Nanobody variants against a MarR family regulator from Sporomusa

Our target was a DNA-binding MarR family transcriptional regulator from Sporomusa: MTKEPKNISTMRNAIKIFMRSLGVLEGKKAFCYDCTYAQCHVIWETAQEKKISVNELATRLNITKSAVSRTVDDLVNKGYLDRNPNPDDRRYVDIELTKKGQKVFLEIELNSRRYFEAVLEIIPENKRETTLEGIQIFSSALYQVLKKDTLE

Our starting binder was a nanobody, numbered here sequentially along its chain: EVQLVESGGGVVQPGGSLRLSCAASGFTISDYHMYWYRQAAGIERELIAAILKTDILYYVDSVKGRFTISRDNSENTMYLQMNSLRAEDTGLYYCARGRSGRFGSPNPGYEIWGQGTLVTVSS

Structure prediction before any mutation:
């Protein structure tokens, strides 16, 4: 009979609370403005480039092209993105932020910053650096596991 | 090392002008979204202007038409030209470099702040 190690149980329980506190089950958080988390992430990645393709978005977000296309459709309907045929290869589409989308990007950035400042203030001052380092290390470990799964 | 240094603050009468500078070192300023924030006494720090790495400009409504953000890539410096200054523009002005990072990056770019430069608008 195999028992789950205490540190694995601790990790699983902590991540459950973490995800629920961020509102992941509803796919939204107030700092995302009127956007879902998926929409927020597409806006953020698109803001990093003058133009970006669906393929590049799918790679950066590690989700399917069809999921990206559906999210982009929603954002075009909201007036936050423009979609233009790529002049060098018409099978591909260039994605850009509209002026309205750029304003929403800045609002999301400001709101998320205020949110995490409030979280940081609740963390004991002498634990803040250790907590942030721990989050970075944990996130890197999750990415390495994810990367191995997608290479197959 | 990565650094932002603001300058150009001072005391000015209402209706006057000031030009703030934000000199960057340790990185290329045009590779990042760049911001000006303002903090008045007793008020939360507010974003007032941005120049995105995509060359798009943003201004909060209270400064539109009076403030102009610009960037000189050869000097690696961002500017905020402030005209028609009002008493409510008094505060500490910060420049900031926007965070950057991609999913899976081991060394994401952190948000970086300057120390601030004080602007006082009084008669």
């Amino acid at each position: 009979m195999t028992k789950e190690p205490k540190n694995i149980s601790t990790m699983r329980n902590a991540i459950k609370i973490f995800m629920r506190s961020l509102g992941v089950l509803e796919g939204k958080k107030a700092f995302c403005y009127d956007c879902t988390y998926a929409q927020c992430h597409v806006i953020w990645e698109t803001a990093q480039e003058k133009k970006i393709s669906v393929n590049e978005l799918a790679t950066r977000l590690n989700i399917t092209k069809s999921a990206v296309s559906r999210t982009v459709d929603d954002l075009v309907n909201k007036g936050y993105l423009d979609r233009n045929p790529n002049p060098d290869d018409r099978r591909y589409v260039d994605i850009e932020l509209t002026k309205k989308g750029q304003k929403v990007f800045l609002e999301i950035e400001l709101n998320s910053r205020r949110y995490f400042e409030a979280v940081l203030e609740i963390i004991p001052e002498n634990k803040r650096e250790t907590t942030l380092e721990g989050i970075q290390i944990f996130s890197s470990a999750l990415y390495q596991v994810l990367k191995k799964d997608t290479l197959e | 090392e990565v650094q932002l240094v603001e300058s150009g603050g001072g005391v000015v009468q209402p209706g006057g002008s000031l030009r703030l500078s934000c000199a960057a070192s340790g990185f290329t300023i045009s590779d990042y979204h760049m911001y000006w924030y303002r903090q008045a006494a007793g008020i939360e720090r507010e974003l007032i202007a941005a120049i995105l790495k995509t060359d798009i400009l943003y201004y909060v409504d209270s400064v539109k038409g009076r403030f102009t953000i610009s960037r000189d890539n050869s000097e690696n410096t961002m500017y905020l030209q402030m005209n028609s200054l009002r008493a409510e523009d008094t505060g500490l002005y910060y420049c900031a470099r926007g965070r950057s990072g991609r999913f899976g990056s081991p060394n994401p770019g952190y948000e970086i702040w300057g120390q601030g430069t004080l602007v006082t608008v009084s008669s």

The site lay mostly on target helices, around W44 to Q48 and K99 to R113, with E49 and K50 on a loop. Every structure and outcome here was computed, so take them as plausible guesses rather than measurements. We compared each candidate with the reference, the best design up to that point.

The first candidate carried R102G and E111D, and with them was predicted to bind far more loosely. Binder R102 had sat near a like charge, target R60, while binder E111 had formed a salt bridge with target R113. No reliable pose emerged, but perhaps the shorter aspartate reached poorly, or glycine slackened CDR3.

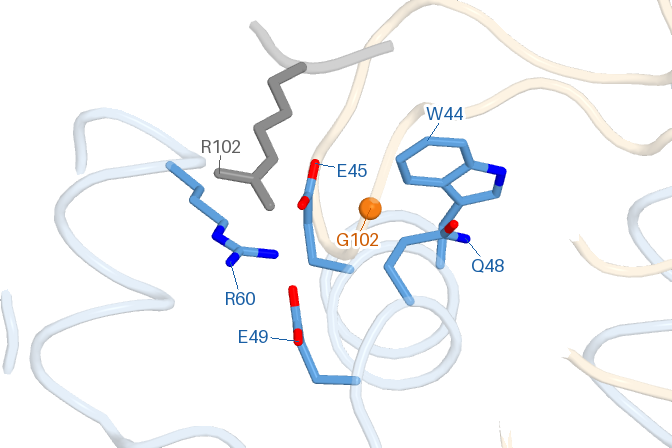
R102G is laid onto the reference pose near target W44, E45 and R60, with the old side chain gray, the new residue orange and the target blue. Only one of the repeated predictions is pictured each time, with dashes for its possible hydrogen bonds; the text counts only contacts that most of the models share.

With Y35E and T54I, the complex was expected to form far less readily. Binder Y35 had rested against target L106, and binder T54 against target E49 and K50. The new placement was uncertain, though a charge beside leucine and a greasy group beside a charged loop both seemed poor matches.

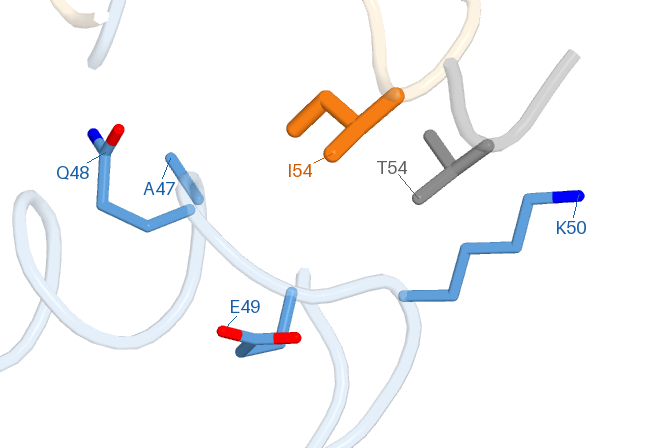
T54I is shown with target A47, Q48, E49 and K50.

S100F with F103V yielded a far weaker predicted grip. Binder S100 had only grazed target W44, whereas binder F103 had lain against target N62, Y143 and L146. Valine may have been too small for that patch, but without a dependable structure we could not rule out crowding at 100.

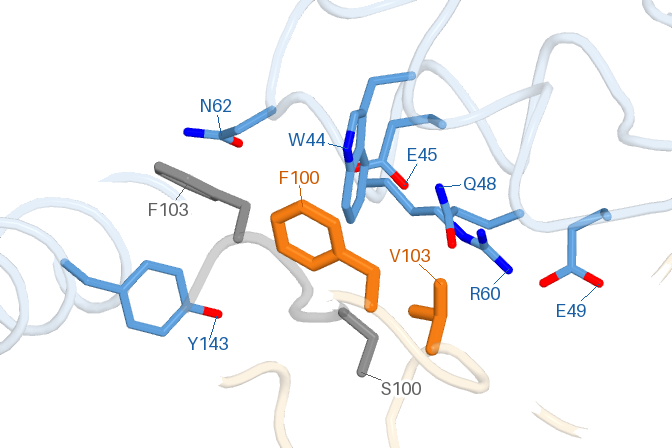
F103V and S100F are overlaid on the reference pose near target W44, N62 and Y143.

Once Y58V and G101L were introduced, modelled binding was far looser. Binder Y58 had covered target L106, and binder G101 had brushed target W44. The candidate could not be placed with confidence; losing the ring or glycine's flexibility might have been responsible.

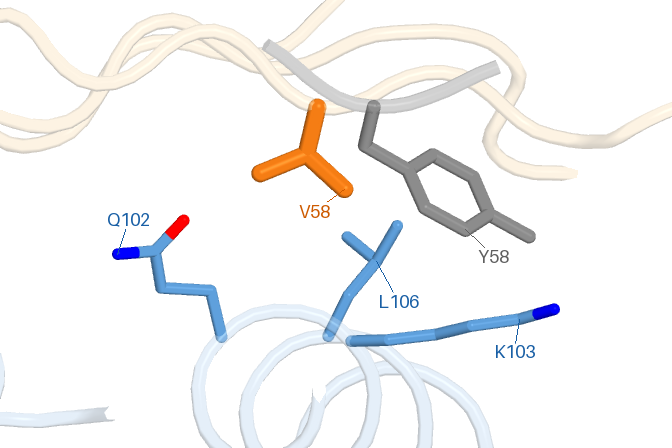
Y58V is shown with target Q102, K103 and L106.

After K53T and T54K, the complex was predicted to assemble far less readily. Binder K53 had leaned on target Q48 and hydrogen-bonded to its backbone, while binder T54 had touched target E49 and K50. The pose was unresolved, although a new lysine so near target K50 could have been repelled.

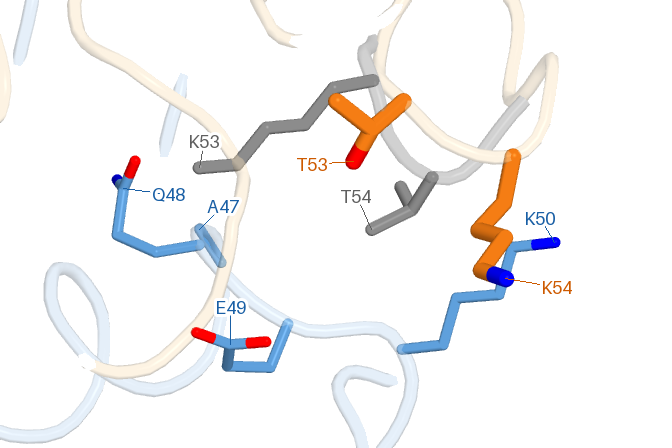
T54K and K53T are laid onto the reference pose beside target Q48, E49 and K50.

Y58F and F103I gave a binder expected to hold far less firmly. The first mutation removed a hydroxyl from the ring on target L106, and the second removed the ring facing target N62, Y143 and L146. No trustworthy complex emerged to tell us which loss mattered.

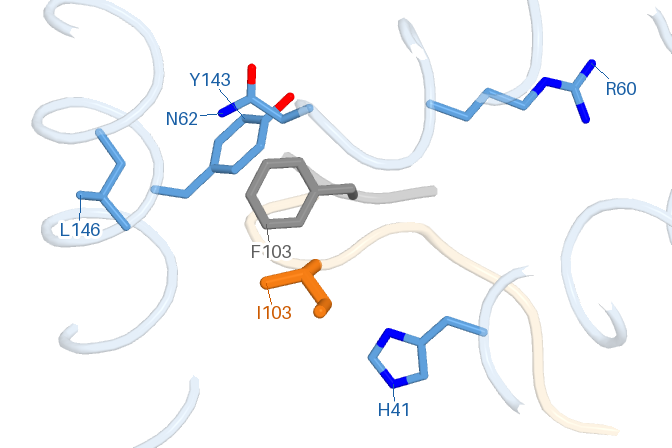
F103I is shown with target R60, N62, Y143 and L146.

With R99M and G104R in place, computed binding was far weaker. Binder R99 had lain against target W44 and paired with target E109, and binder G104 had skimmed target Y143. The new geometry was doubtful, but methionine could not keep that salt bridge, and arginine may have been too bulky to replace glycine.

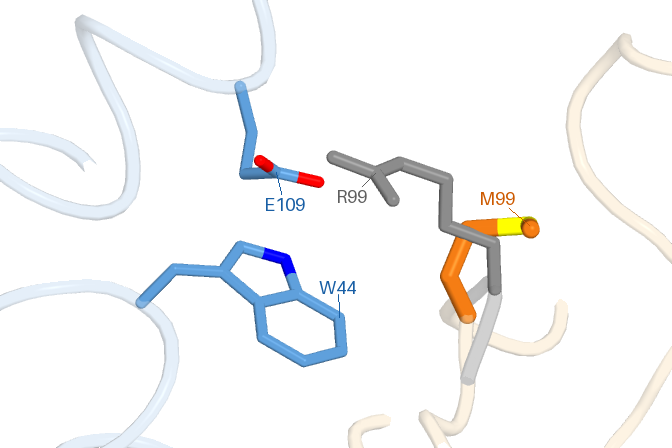
R99M is overlaid on the reference pose beside target W44 and E109.

When the binder took R99Y and R102S, its complex was expected to form less readily. This pair removed both the attraction to target E109 and the like charge near target R60. With no convincing pose, the contacts could not explain the balance.

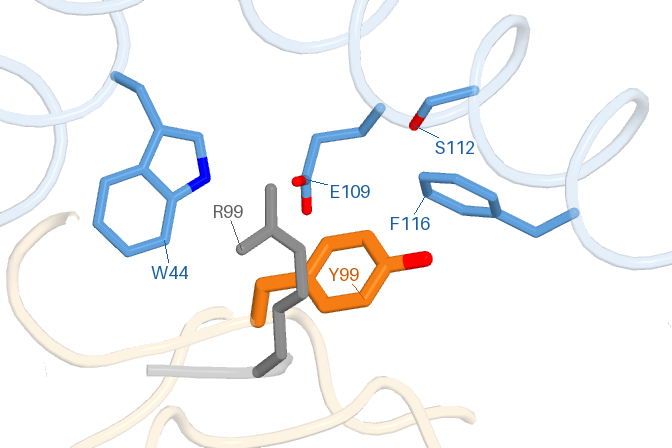
R99Y is shown with target W44, E109, S112 and F116.

R99Y with R102G produced a weaker predicted grip than the reference. The same two arginines were gone, and the placement was again uncertain, so neither mutation could be blamed alone. The starting design remained our reference.

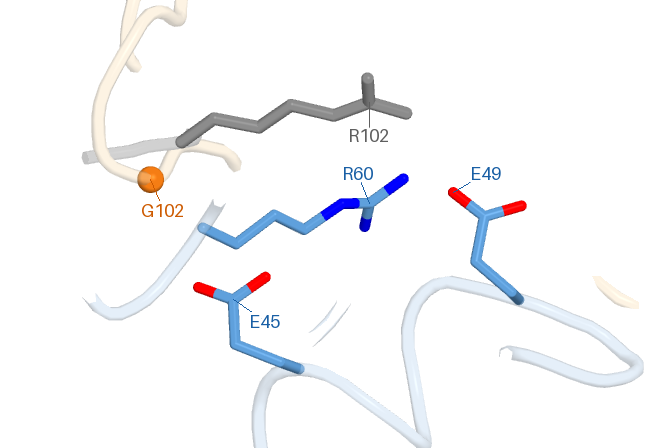
R102G is shown with target E45, E49 and R60.

Once I56F and R102T were made, the binder was predicted to bind more tightly. Binder I56 had contacted target Q102, and the larger phenylalanine also reached target K99. Binder T102 only brushed target W44 and E45, but no longer set a positive charge beside target R60. Elsewhere, binder L47 gained contact with target L110, while binder A50 lost target L106. Broader packing, reduced repulsion or both may have helped, and both mutations entered the new reference.

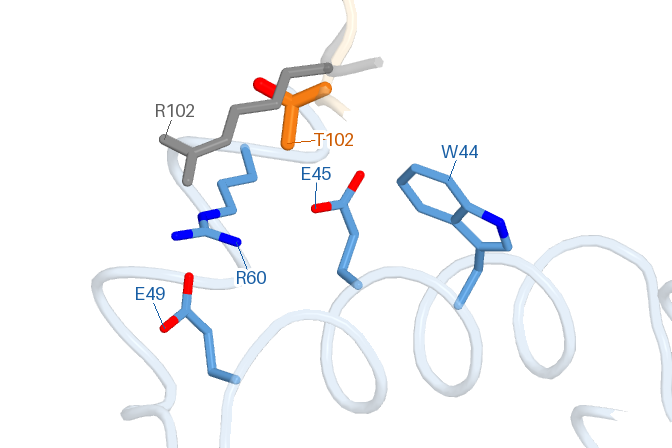
R102T is shown with target W44, E45, E49 and R60.

With Y58F and G101E added, the modelled complex formed less readily. Binder F58 still rested on target L106, and binder E101 lay more fully against target W44 than glycine had. Those contacts did not explain the decline, and the reference stayed.

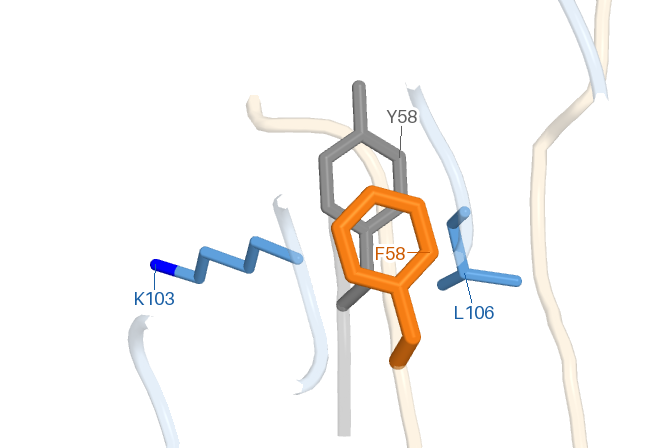
Y58F is shown with target K103 and L106.

G101M and E111W yielded a binder expected to grip far less firmly. Methionine added bulk where glycine had grazed target W44, and tryptophan could not form the salt bridge to target R113. Either might have hurt, though the pose was too uncertain to say.

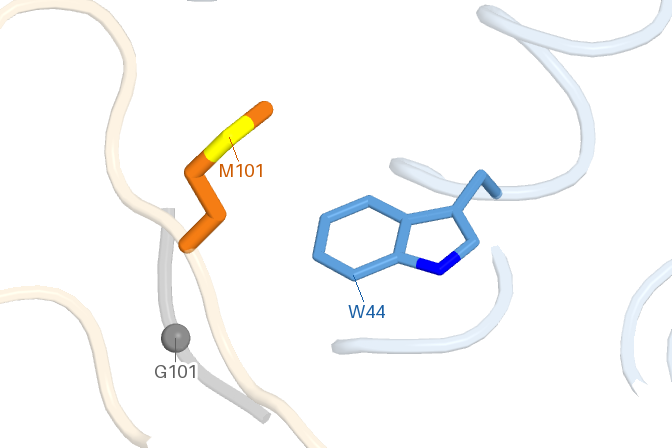
G101M is shown with target W44.

With K53V and T102S, predicted binding became tighter. Binder K53 had rested on target Q48, whereas valine only lightly touched target A47, Q48 and K50. At binder 102, faint contacts shifted from target W44 and E45 to E45 and R60. Neither change explained much, but binder T54 now settled against target Q102, perhaps reflecting a better seated CDR2. This candidate became the reference.

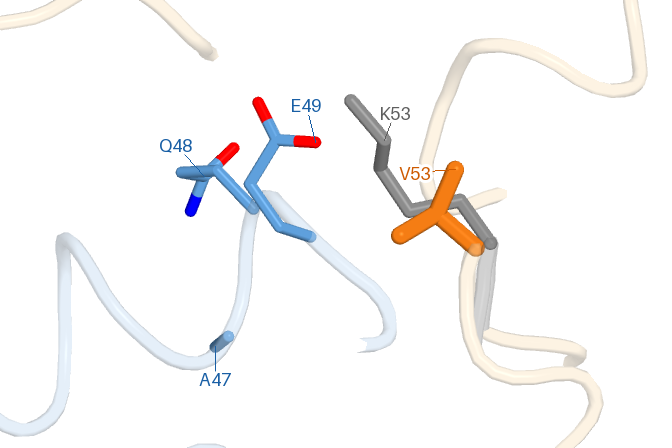
K53V is shown with target A47, Q48 and E49.

After R99Y and S100R, the complex was expected to form more readily. Binder Y99 kept the contact with target W44 but gave up the salt bridge to target E109. Binder R100 paired with target E49, where serine had merely skimmed target W44 and Q48, and binder E111 gained packing against target R113. Since R99Y had appeared in two losing candidates, the new salt bridge may have made the difference, although the background had changed too. Both mutations were carried forward.

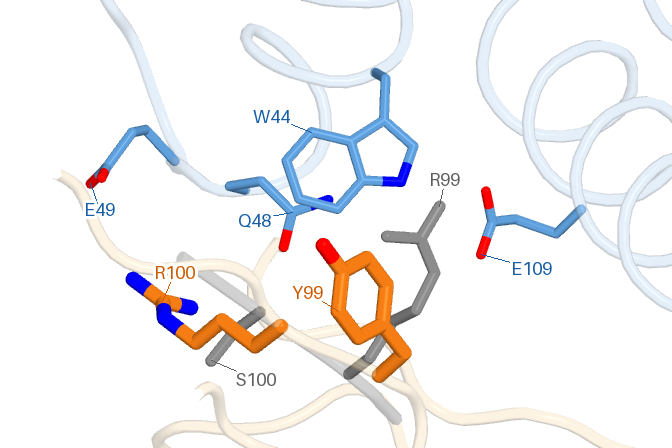
R99Y and S100R are shown with target W44, Q48, E49 and E109.

T54E and F56H gave a far weaker computed hold. Binder T54 had hydrogen-bonded to target Q102, and binder F56 had spread across target K99, Q102 and K103. No reliable structure emerged, but a longer, charged side chain and a smaller, more polar ring could have disturbed that fit.

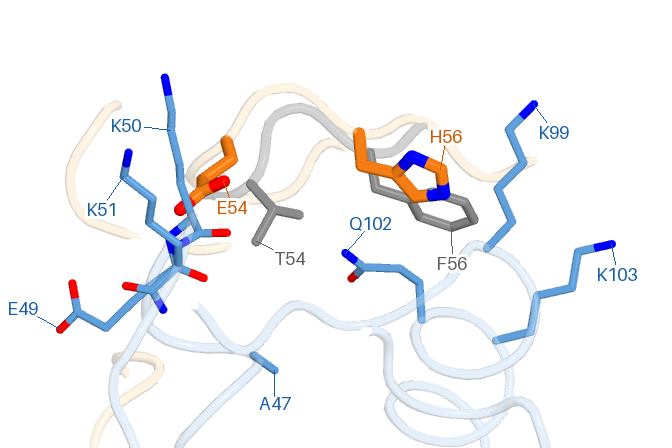
F56H and T54E are laid onto the reference pose near target E49, K50, K99, Q102 and K103.

The best design overall therefore carried K53V, I56F, R99Y, S100R and R102S. It was predicted to be far better than the start, with moderate confidence in its interface.

Its sequence was: EVQLVESGGGVVQPGGSLRLSCAASGFTISDYHMYWYRQAAGIERELIAAILVTDFLYYVDSVKGRFTISRDNSENTMYLQMNSLRAEDTGLYYCARGYRGSFGSPNPGYEIWGQGTLVTVSS

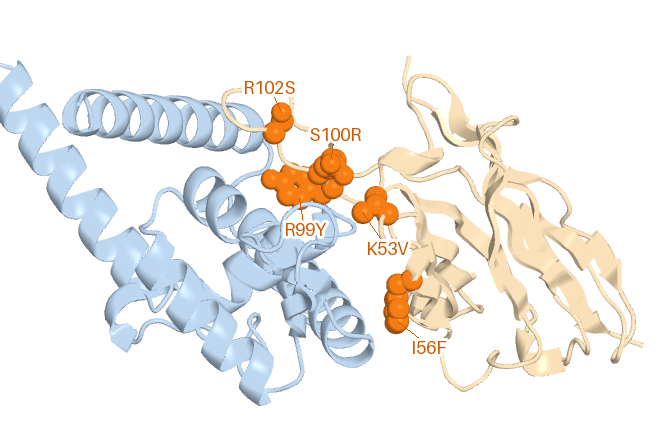
The whole final complex is shown with the target pale blue, the binder pale orange and side chains that differ from the start as orange spheres.

So what did this target want? The predictions favored hydrophobic cover along the target stretch from K99 to L110, supplied by binder F56, Y58, L52 and L47, along with an aromatic Y99 against target W44. They favored complementary charges, with binder D55 on target K50, binder R100 on target E49, and binder E111 on target R113. The best design also had small, neutral side chains at binder 53 and 102, and a hydrogen-bonding threonine at 54.

The predictions disfavored every candidate that replaced binder T54, Y58, G101, F103 or E111. Because mutations always came in pairs, those are positions to change cautiously, with none shown to be essential on its own.